# Substitutions in a minibinder against a Mucilaginibacter TfoX N-terminal domain-containing protein

Target sequence: MPYDKFLAERLRMALARVPNIVVEEQYKMGGVTFMVNDIMCTRAHRSGGIMQRCLPQLTDELVKNAGVQRMEMRGKPLKTGWLLISPEAVDSEAEFEFWLDIALEAGKVAKPSKKRTE

Starting binder: QREEERRELKRFVRAAQAFAKLAIRTYMRGFRLFNRLARRSSEDQQEAFEELRRAARASFREYLAFYVAVVRDYAEAHGLDPDDFFASLFQ

Co-folded model of the target and the binder:
Amino acid sequence: MPYDKFLAERLRMALARVPNIVVEEQYKMGGVTFMVNDIMCTRAHRSGGIMQRCLPQLTDELVKNAGVQRMEMRGKPLKTGWLLISPEAVDSEAEFEFWLDIALEAGKVAKPSKKRTE
Amino acid sequence: QREEERRELKRFVRAAQAFAKLAIRTYMRGFRLFNRLARRSSEDQQEAFEELRRAARASFREYLAFYVAVVRDYAEAHGLDPDDFFASLFQ
Repeated sequence: MPYDKFLAERLRMALARVPNIVVEEQYKMGGVTFMVNDIMCTRAHRSGGIMQRCLPQLTDELVKNAGVQRMEMRGKPLKTGWLLISPEAVDSEAEFEFWLDIALEAGKVAKPSKKRTE
Repeated sequence: QREEERRELKRFVRAAQAFAKLAIRTYMRGFRLFNRLARRSSEDQQEAFEELRRAARASFREYLAFYVAVVRDYAEAHGLDPDDFFASLFQ
């Protein structure tokens, strides 16, 4: 199941410019997950958008932005701290950078990730 | 730990959250305004808007990092796992 390869490359290039981090990629469940310092940070999702972390207590504010919604997992409780962001919401470089900054900061307070099934 | 000290720290964390939410709204609103103005602007003006946007981004990143540090310090001061504290405090 293909992910948006251009979006994945965009994430890869942006993360490569971030100093003092270790990035690893995981190719699972039709998408590309970017691990930052062993923390699942952001992912090129099968829908052609981005699945990423956010600070849980800011979730309600962040989903007020067009094209941004909570990540929902079928058969599991809805969790704060994860967003699904449409491609249109990251069309400009400024929008893309805004969301990436949020994901990177959220990763700093997250536990080392457990492998998740998508 | 004293009960009054705990109450004061919770109020401070909630205030930091309110500032972070305000920073998010302010930065996004400013970015959208600058984009609308830049579309009608000369190349020199577009470069000036981009410089202002980069400065605003730097300030936003500092506010976000401050909020994270405040919540982390609160969790540690109370013997809480920061990740669990983020998940539980604001559910």

The site is mostly helical. Target L55, L58, L62, F98 and I102 form a hydrophobic patch, with Q57, E61 and N65 along one edge and the acidic E97, D101 and E105 along another. Target K108, V109 and K111 lie at one end. The 91-residue binder covers the patch with helices 1 and 2, while helix 3 sits near target Q57 and K111.

All structures and binding effects here are computed, not measured. Each mutant is compared with the template, meaning the best design so far.

## 1. V68Q

V68Q, in binder helix 2, is expected to reduce affinity. Valine packs against target L55 and V109, and the mutant has no reliable binding pose. Glutamine may be too long for this space.

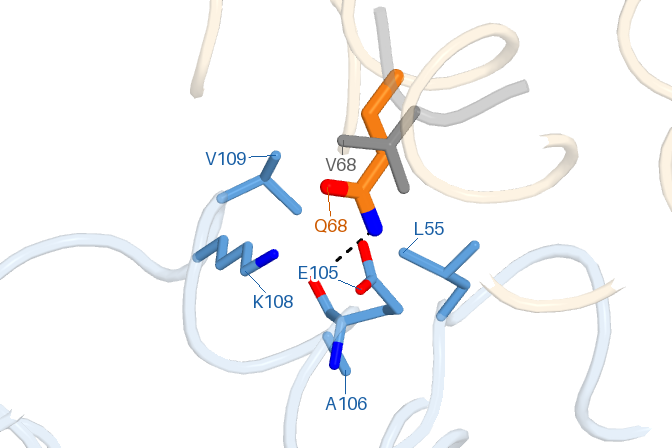
V68Q, with the old side chain in gray, the new one in orange, and target residues including L55, E105 and V109 in blue. Each close-up shows one of several predicted models, with close polar atoms joined by dashes; some don't hold up in repeat predictions, and the text doesn't count them.

## 2. R72W

Predicted affinity decreases with R72W. This helix 2 arginine hydrogen-bonds to the backbone of target K108 and rests on V109. The mutant cannot be placed with confidence, but a rigid indole plausibly fits less well than a flexible, cationic chain.

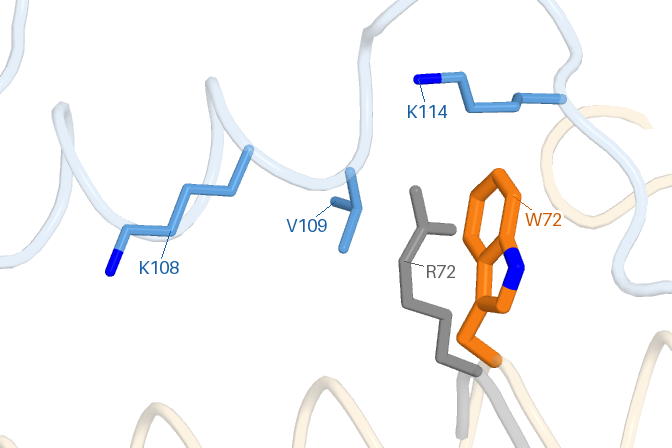
R72W beside target K108, V109 and K114.

## 3. K21F

K21F is predicted to be neutral, so the template keeps lysine. Both side chains pack from helix 1 against target L58 and E61. The hydrocarbon part of lysine apparently serves as well here as a ring.

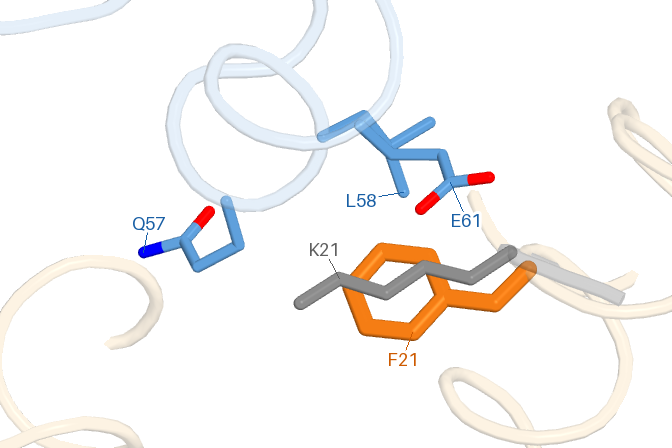
K21F with target Q57, L58 and E61.

## 4. R57I

R57I is predicted to be strongly deleterious. From helix 2, arginine lies against target E97 and forms salt bridges with E97 and D101. The mutant's contacts are uncertain, but isoleucine is short and has no side-chain hydrogen-bond donor, so it probably leaves these carboxylates without a partner.

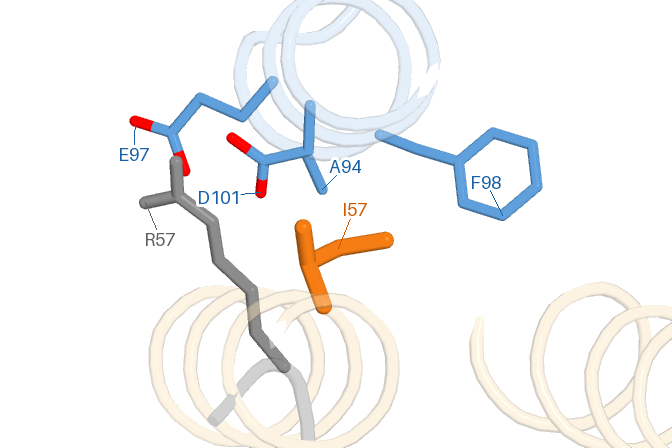
R57I near target A94, E97, F98 and D101.

## 5. L64A

With L64A, predicted affinity decreases. The helix 2 leucine packs against target I102 and E105, where the hydrophobic patch meets its acidic edge. No dependable pose emerges for the mutant, although trimming leucine to a methyl group would likely leave a gap.

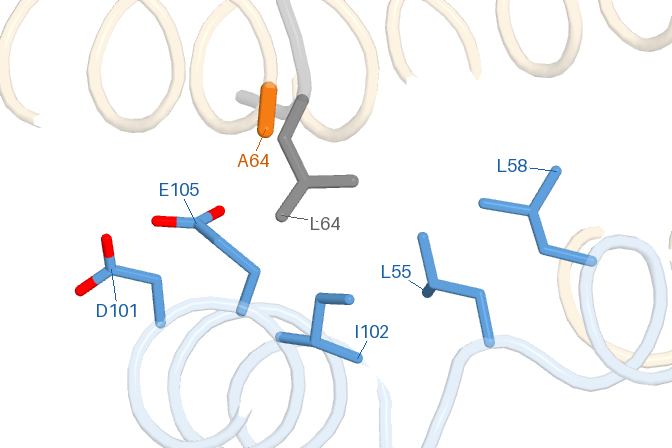
L64A overlaid on the template's pose, with target residues including I102 and E105.

## 6. R25D

The charge reversal R25D, in helix 1, is expected to reduce affinity. Arginine packs against target E61 and forms a salt bridge with it, while also lying near the positive K64. Aspartate might seem to suit that lysine, yet the mutant's pose is unresolved. Losing the E61 contact and facing it with another acid may outweigh any relief.

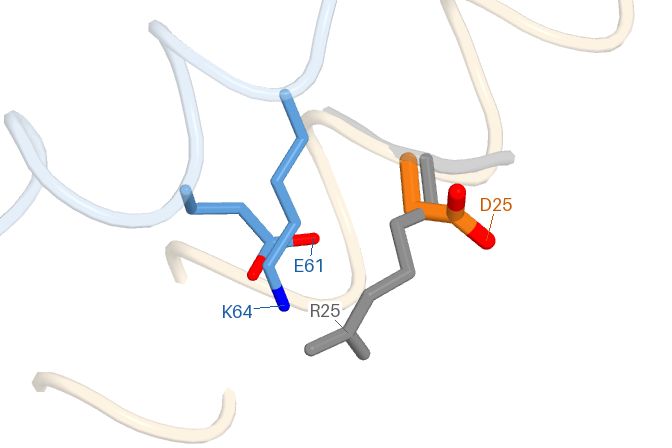
R25D with target E61 and K64.

## 7. Y67F

Predicted affinity decreases sharply with Y67F. The helix 2 tyrosine packs against target L55 and L58 and hydrogen-bonds to Q57. Phenylalanine lacks only the hydroxyl, which suggests that a polar tip matters at this edge of the patch. Without a trustworthy mutant pose, the loss cannot be pinned on that hydrogen bond alone.

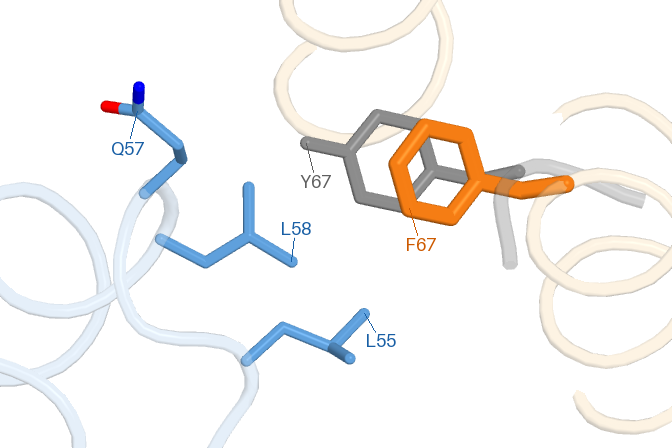
Y67F beside target L55, Q57 and L58.

## 8. R32S

R32S is predicted to be deleterious. Arginine reaches from helix 1 to hydrogen-bond with target N65. Serine is probably too short to span that distance, though the mutant complex is too uncertain to confirm it.

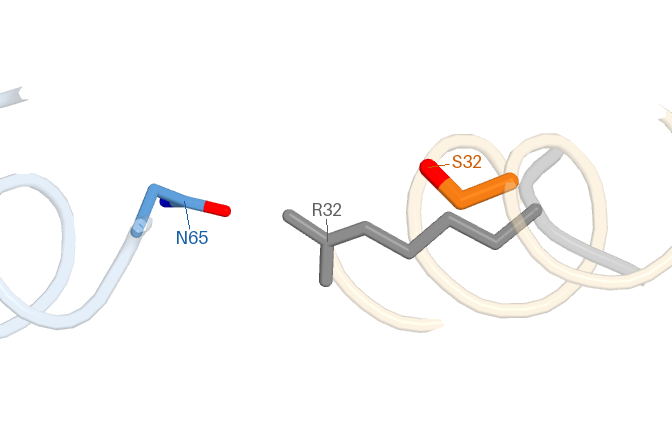
R32S overlaid on the template's pose, with target N65.

## 9. R25Y

R25Y is expected to reduce affinity. Tyrosine cannot reproduce arginine's salt bridge to target E61, and its own contacts remain undetermined. Together with R25D, this suggests that binder position 25 benefits from positive charge despite the nearby target K64.

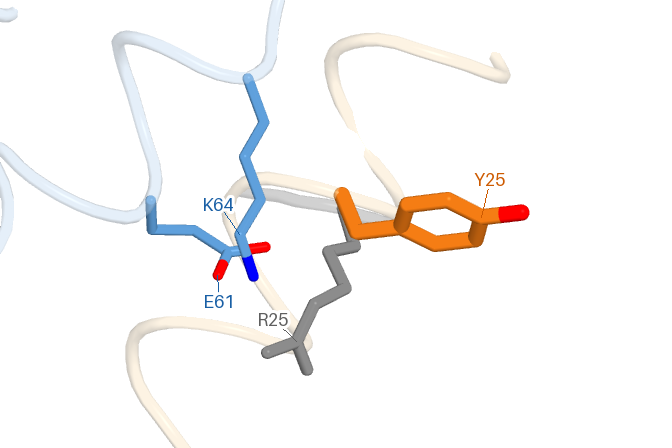
R25Y with target E61 and K64.

## 10. R57N

Predicted affinity decreases with R57N, though less than with R57I. The salt bridges to target E97 and D101 are no longer possible, and no clear binding mode appears. Asparagine can donate hydrogen bonds, which may soften the loss, but it probably lacks the reach.

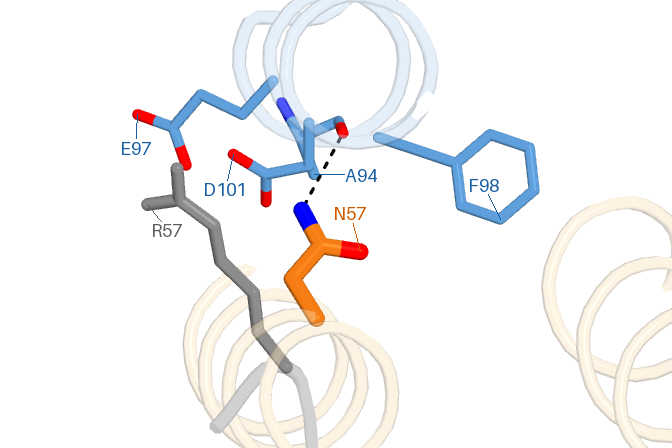
R57N near target A94, E97, F98 and D101.

## 11. I24L

I24L, in helix 1, is predicted to be deleterious. Isoleucine sits on target L58 and L62, whereas the leucine mutant has no well-defined placement. Since the two residues have similar volume and hydrophobicity, the position of the branch likely matters to the fit.

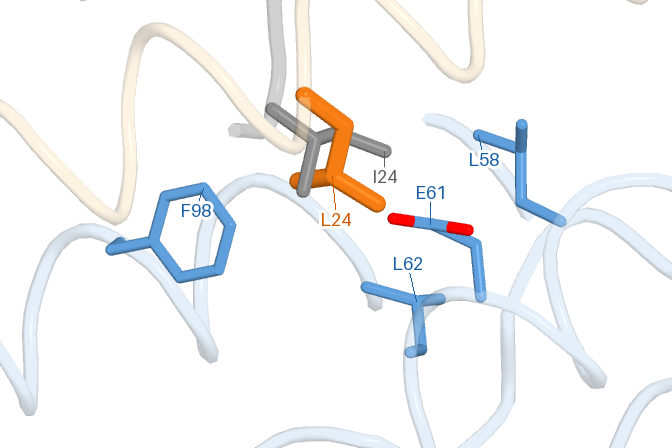
I24L among target L58, E61, L62 and F98.

## 12. F86H

F86H is expected to enhance affinity, and this mutant becomes the template. Phenylalanine in helix 3 packs against target Q57 and V109, while histidine keeps only Q57. Elsewhere, binder P82 gains contact with target V109 as binder R72 loses it, and binder V68 now meets target E105. A smaller, more polar ring may suit the glutamine and let its neighbors settle differently.

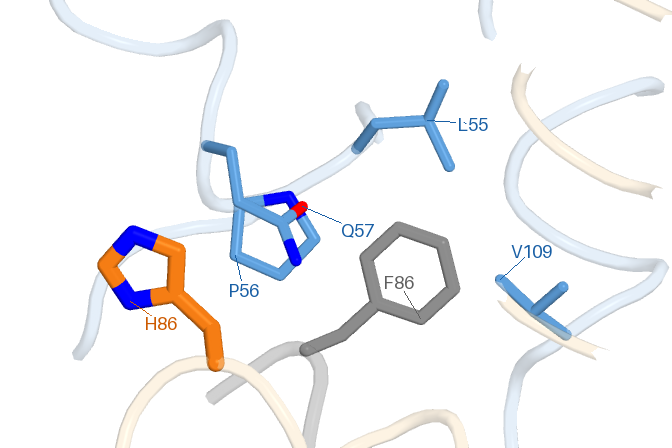
F86H with target L55, P56, Q57 and V109.

## 13. A75Q

Predicted affinity increases with A75Q, which joins F86H in the template. Alanine at this helix 2 position has no consistent contact with the target, and glutamine only grazes target V109. The extra reach may help, but so faint a contact does not really explain the gain.

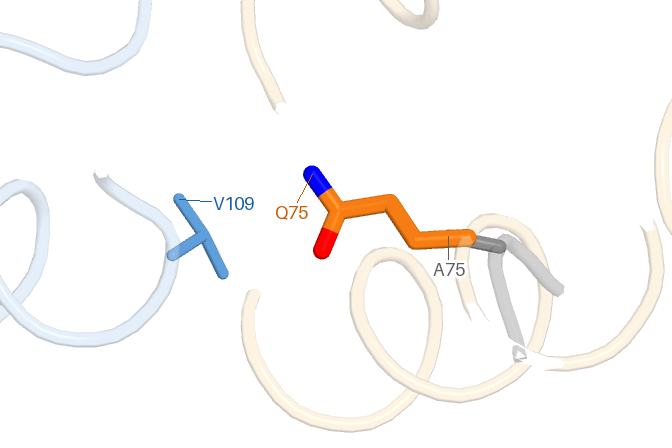
A75Q near target V109.

## 14. R72K

R72K leaves predicted affinity about the same and is not carried forward. In the current template, arginine again rests on target V109, and lysine contacts both K108 and V109. Binder K21 and H86 gain hydrogen bonds to target Q57 (K21 to its backbone), and binder D81 packs against target K111, all without net benefit. Given R72W, a flexible cation seems to be what suits this position.

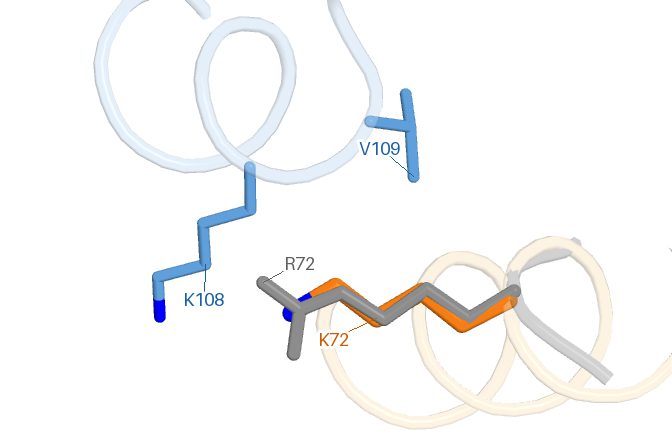
R72K beside target K108 and V109.

## 15. V68S

V68S is predicted to be neutral, so valine stays. In this template it touches target L55, E105, K108 and V109. Serine keeps only E105 but adds a hydrogen bond to it. Meanwhile, target Q57 trades its hydrogen bond with binder Y67 for one with H86, and binder D81 gains packing against target K111.

The new interactions may offset the lost ones. Since serine is tolerated, the trouble with V68Q is more likely size than polarity.

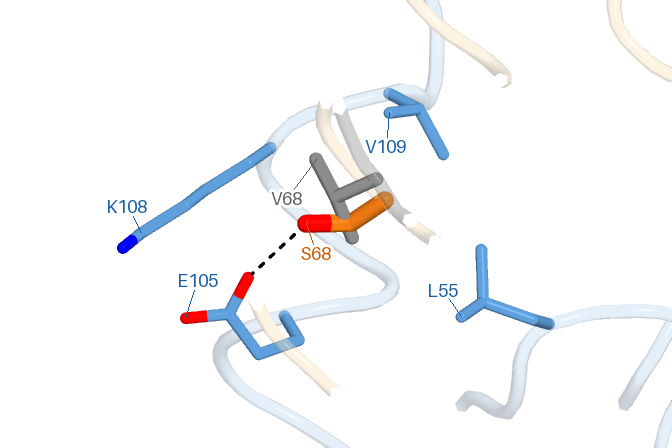
V68S with target L55, E105, K108 and V109.

## 16. P82R

P82R is expected to have little effect on affinity, and the template retains proline. At the start of helix 3, proline lies against target A110 and K111, while arginine lies against V109 and A110. The added charge finds no salt bridge, so this looks like an even exchange of peripheral packing.

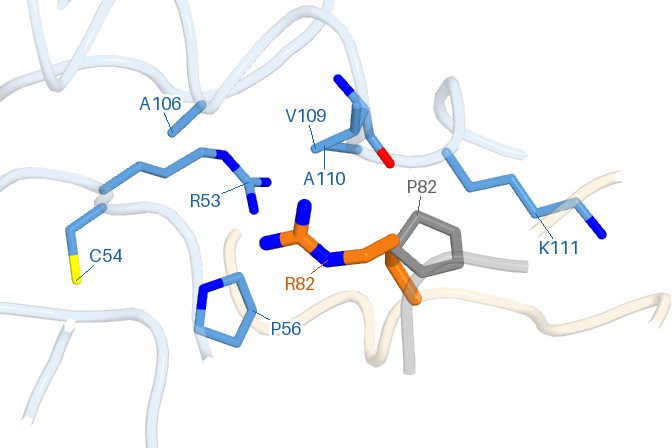
P82R near target residues including V109, A110 and K111.

## 17. R57Y

Predicted affinity increases greatly with R57Y, and the substitution is kept. Arginine's salt bridges to target E97 and D101 give way to tyrosine hydrogen bonds with D101 and the backbone of E97. The ring maintains packing against target E97 and extends it to F98. Nearby, binder R61 gains a salt bridge to target E105, while binder R53 loses its bridge to target E97.

Positive charge is therefore dispensable at binder position 57. Tyrosine probably succeeds by combining a far-reaching polar tip with aromatic packing, neither of which isoleucine or asparagine offers.

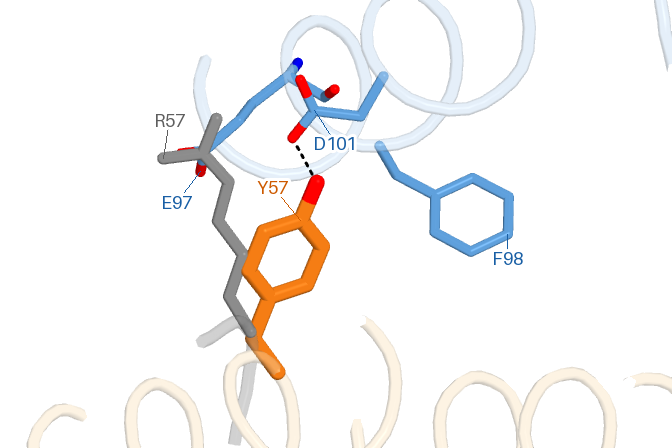
R57Y with target E97, F98 and D101.

## The resulting design and what the target favors

The best design carries F86H, A75Q and R57Y, and its predicted affinity is far higher than that of the starting binder. In its confidently modelled interface, binder Q75 hydrogen-bonds to the backbone of target V109, and binder H86 rests on target P56.

Final binder: QREEERRELKRFVRAAQAFAKLAIRTYMRGFRLFNRLARRSSEDQQEAFEELRRAAYASFREYLAFYVAVVRDYQEAHGLDPDDFHASLFQ

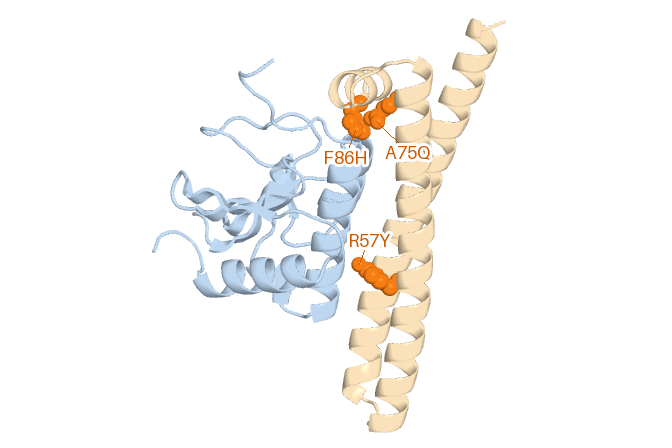
The final complex, with the target in pale blue, the binder in pale orange, and the side chains from R57Y, A75Q and F86H as orange spheres.

The predictions favor a closely fitted hydrophobic center. Binder I24 suits target L58 and L62 better than leucine does, and binder L64 is preferred to alanine. Binder Y27, M28 and F60 cover target F98, although no mutant tests them.

At the borders of the patch, they favor tyrosine at binder positions 57 and 67. Avoid isoleucine or asparagine at 57 and phenylalanine at 67. The role of the Y67 hydroxyl remains uncertain, since its hydrogen bond to target Q57 is absent from the final complex.

Around the rim, the predictions favor long polar side chains: binder R25 for target E61, binder R32 for target N65, and, near target V109, glutamine at binder position 75 and arginine or lysine at 72. Avoid aspartate or tyrosine at 25, serine at 32 and tryptophan at 72. Binder position 68 does better with compact valine or serine than with glutamine, and 86 with histidine than with phenylalanine, while 21 and 82 each tolerate the one substitution tried.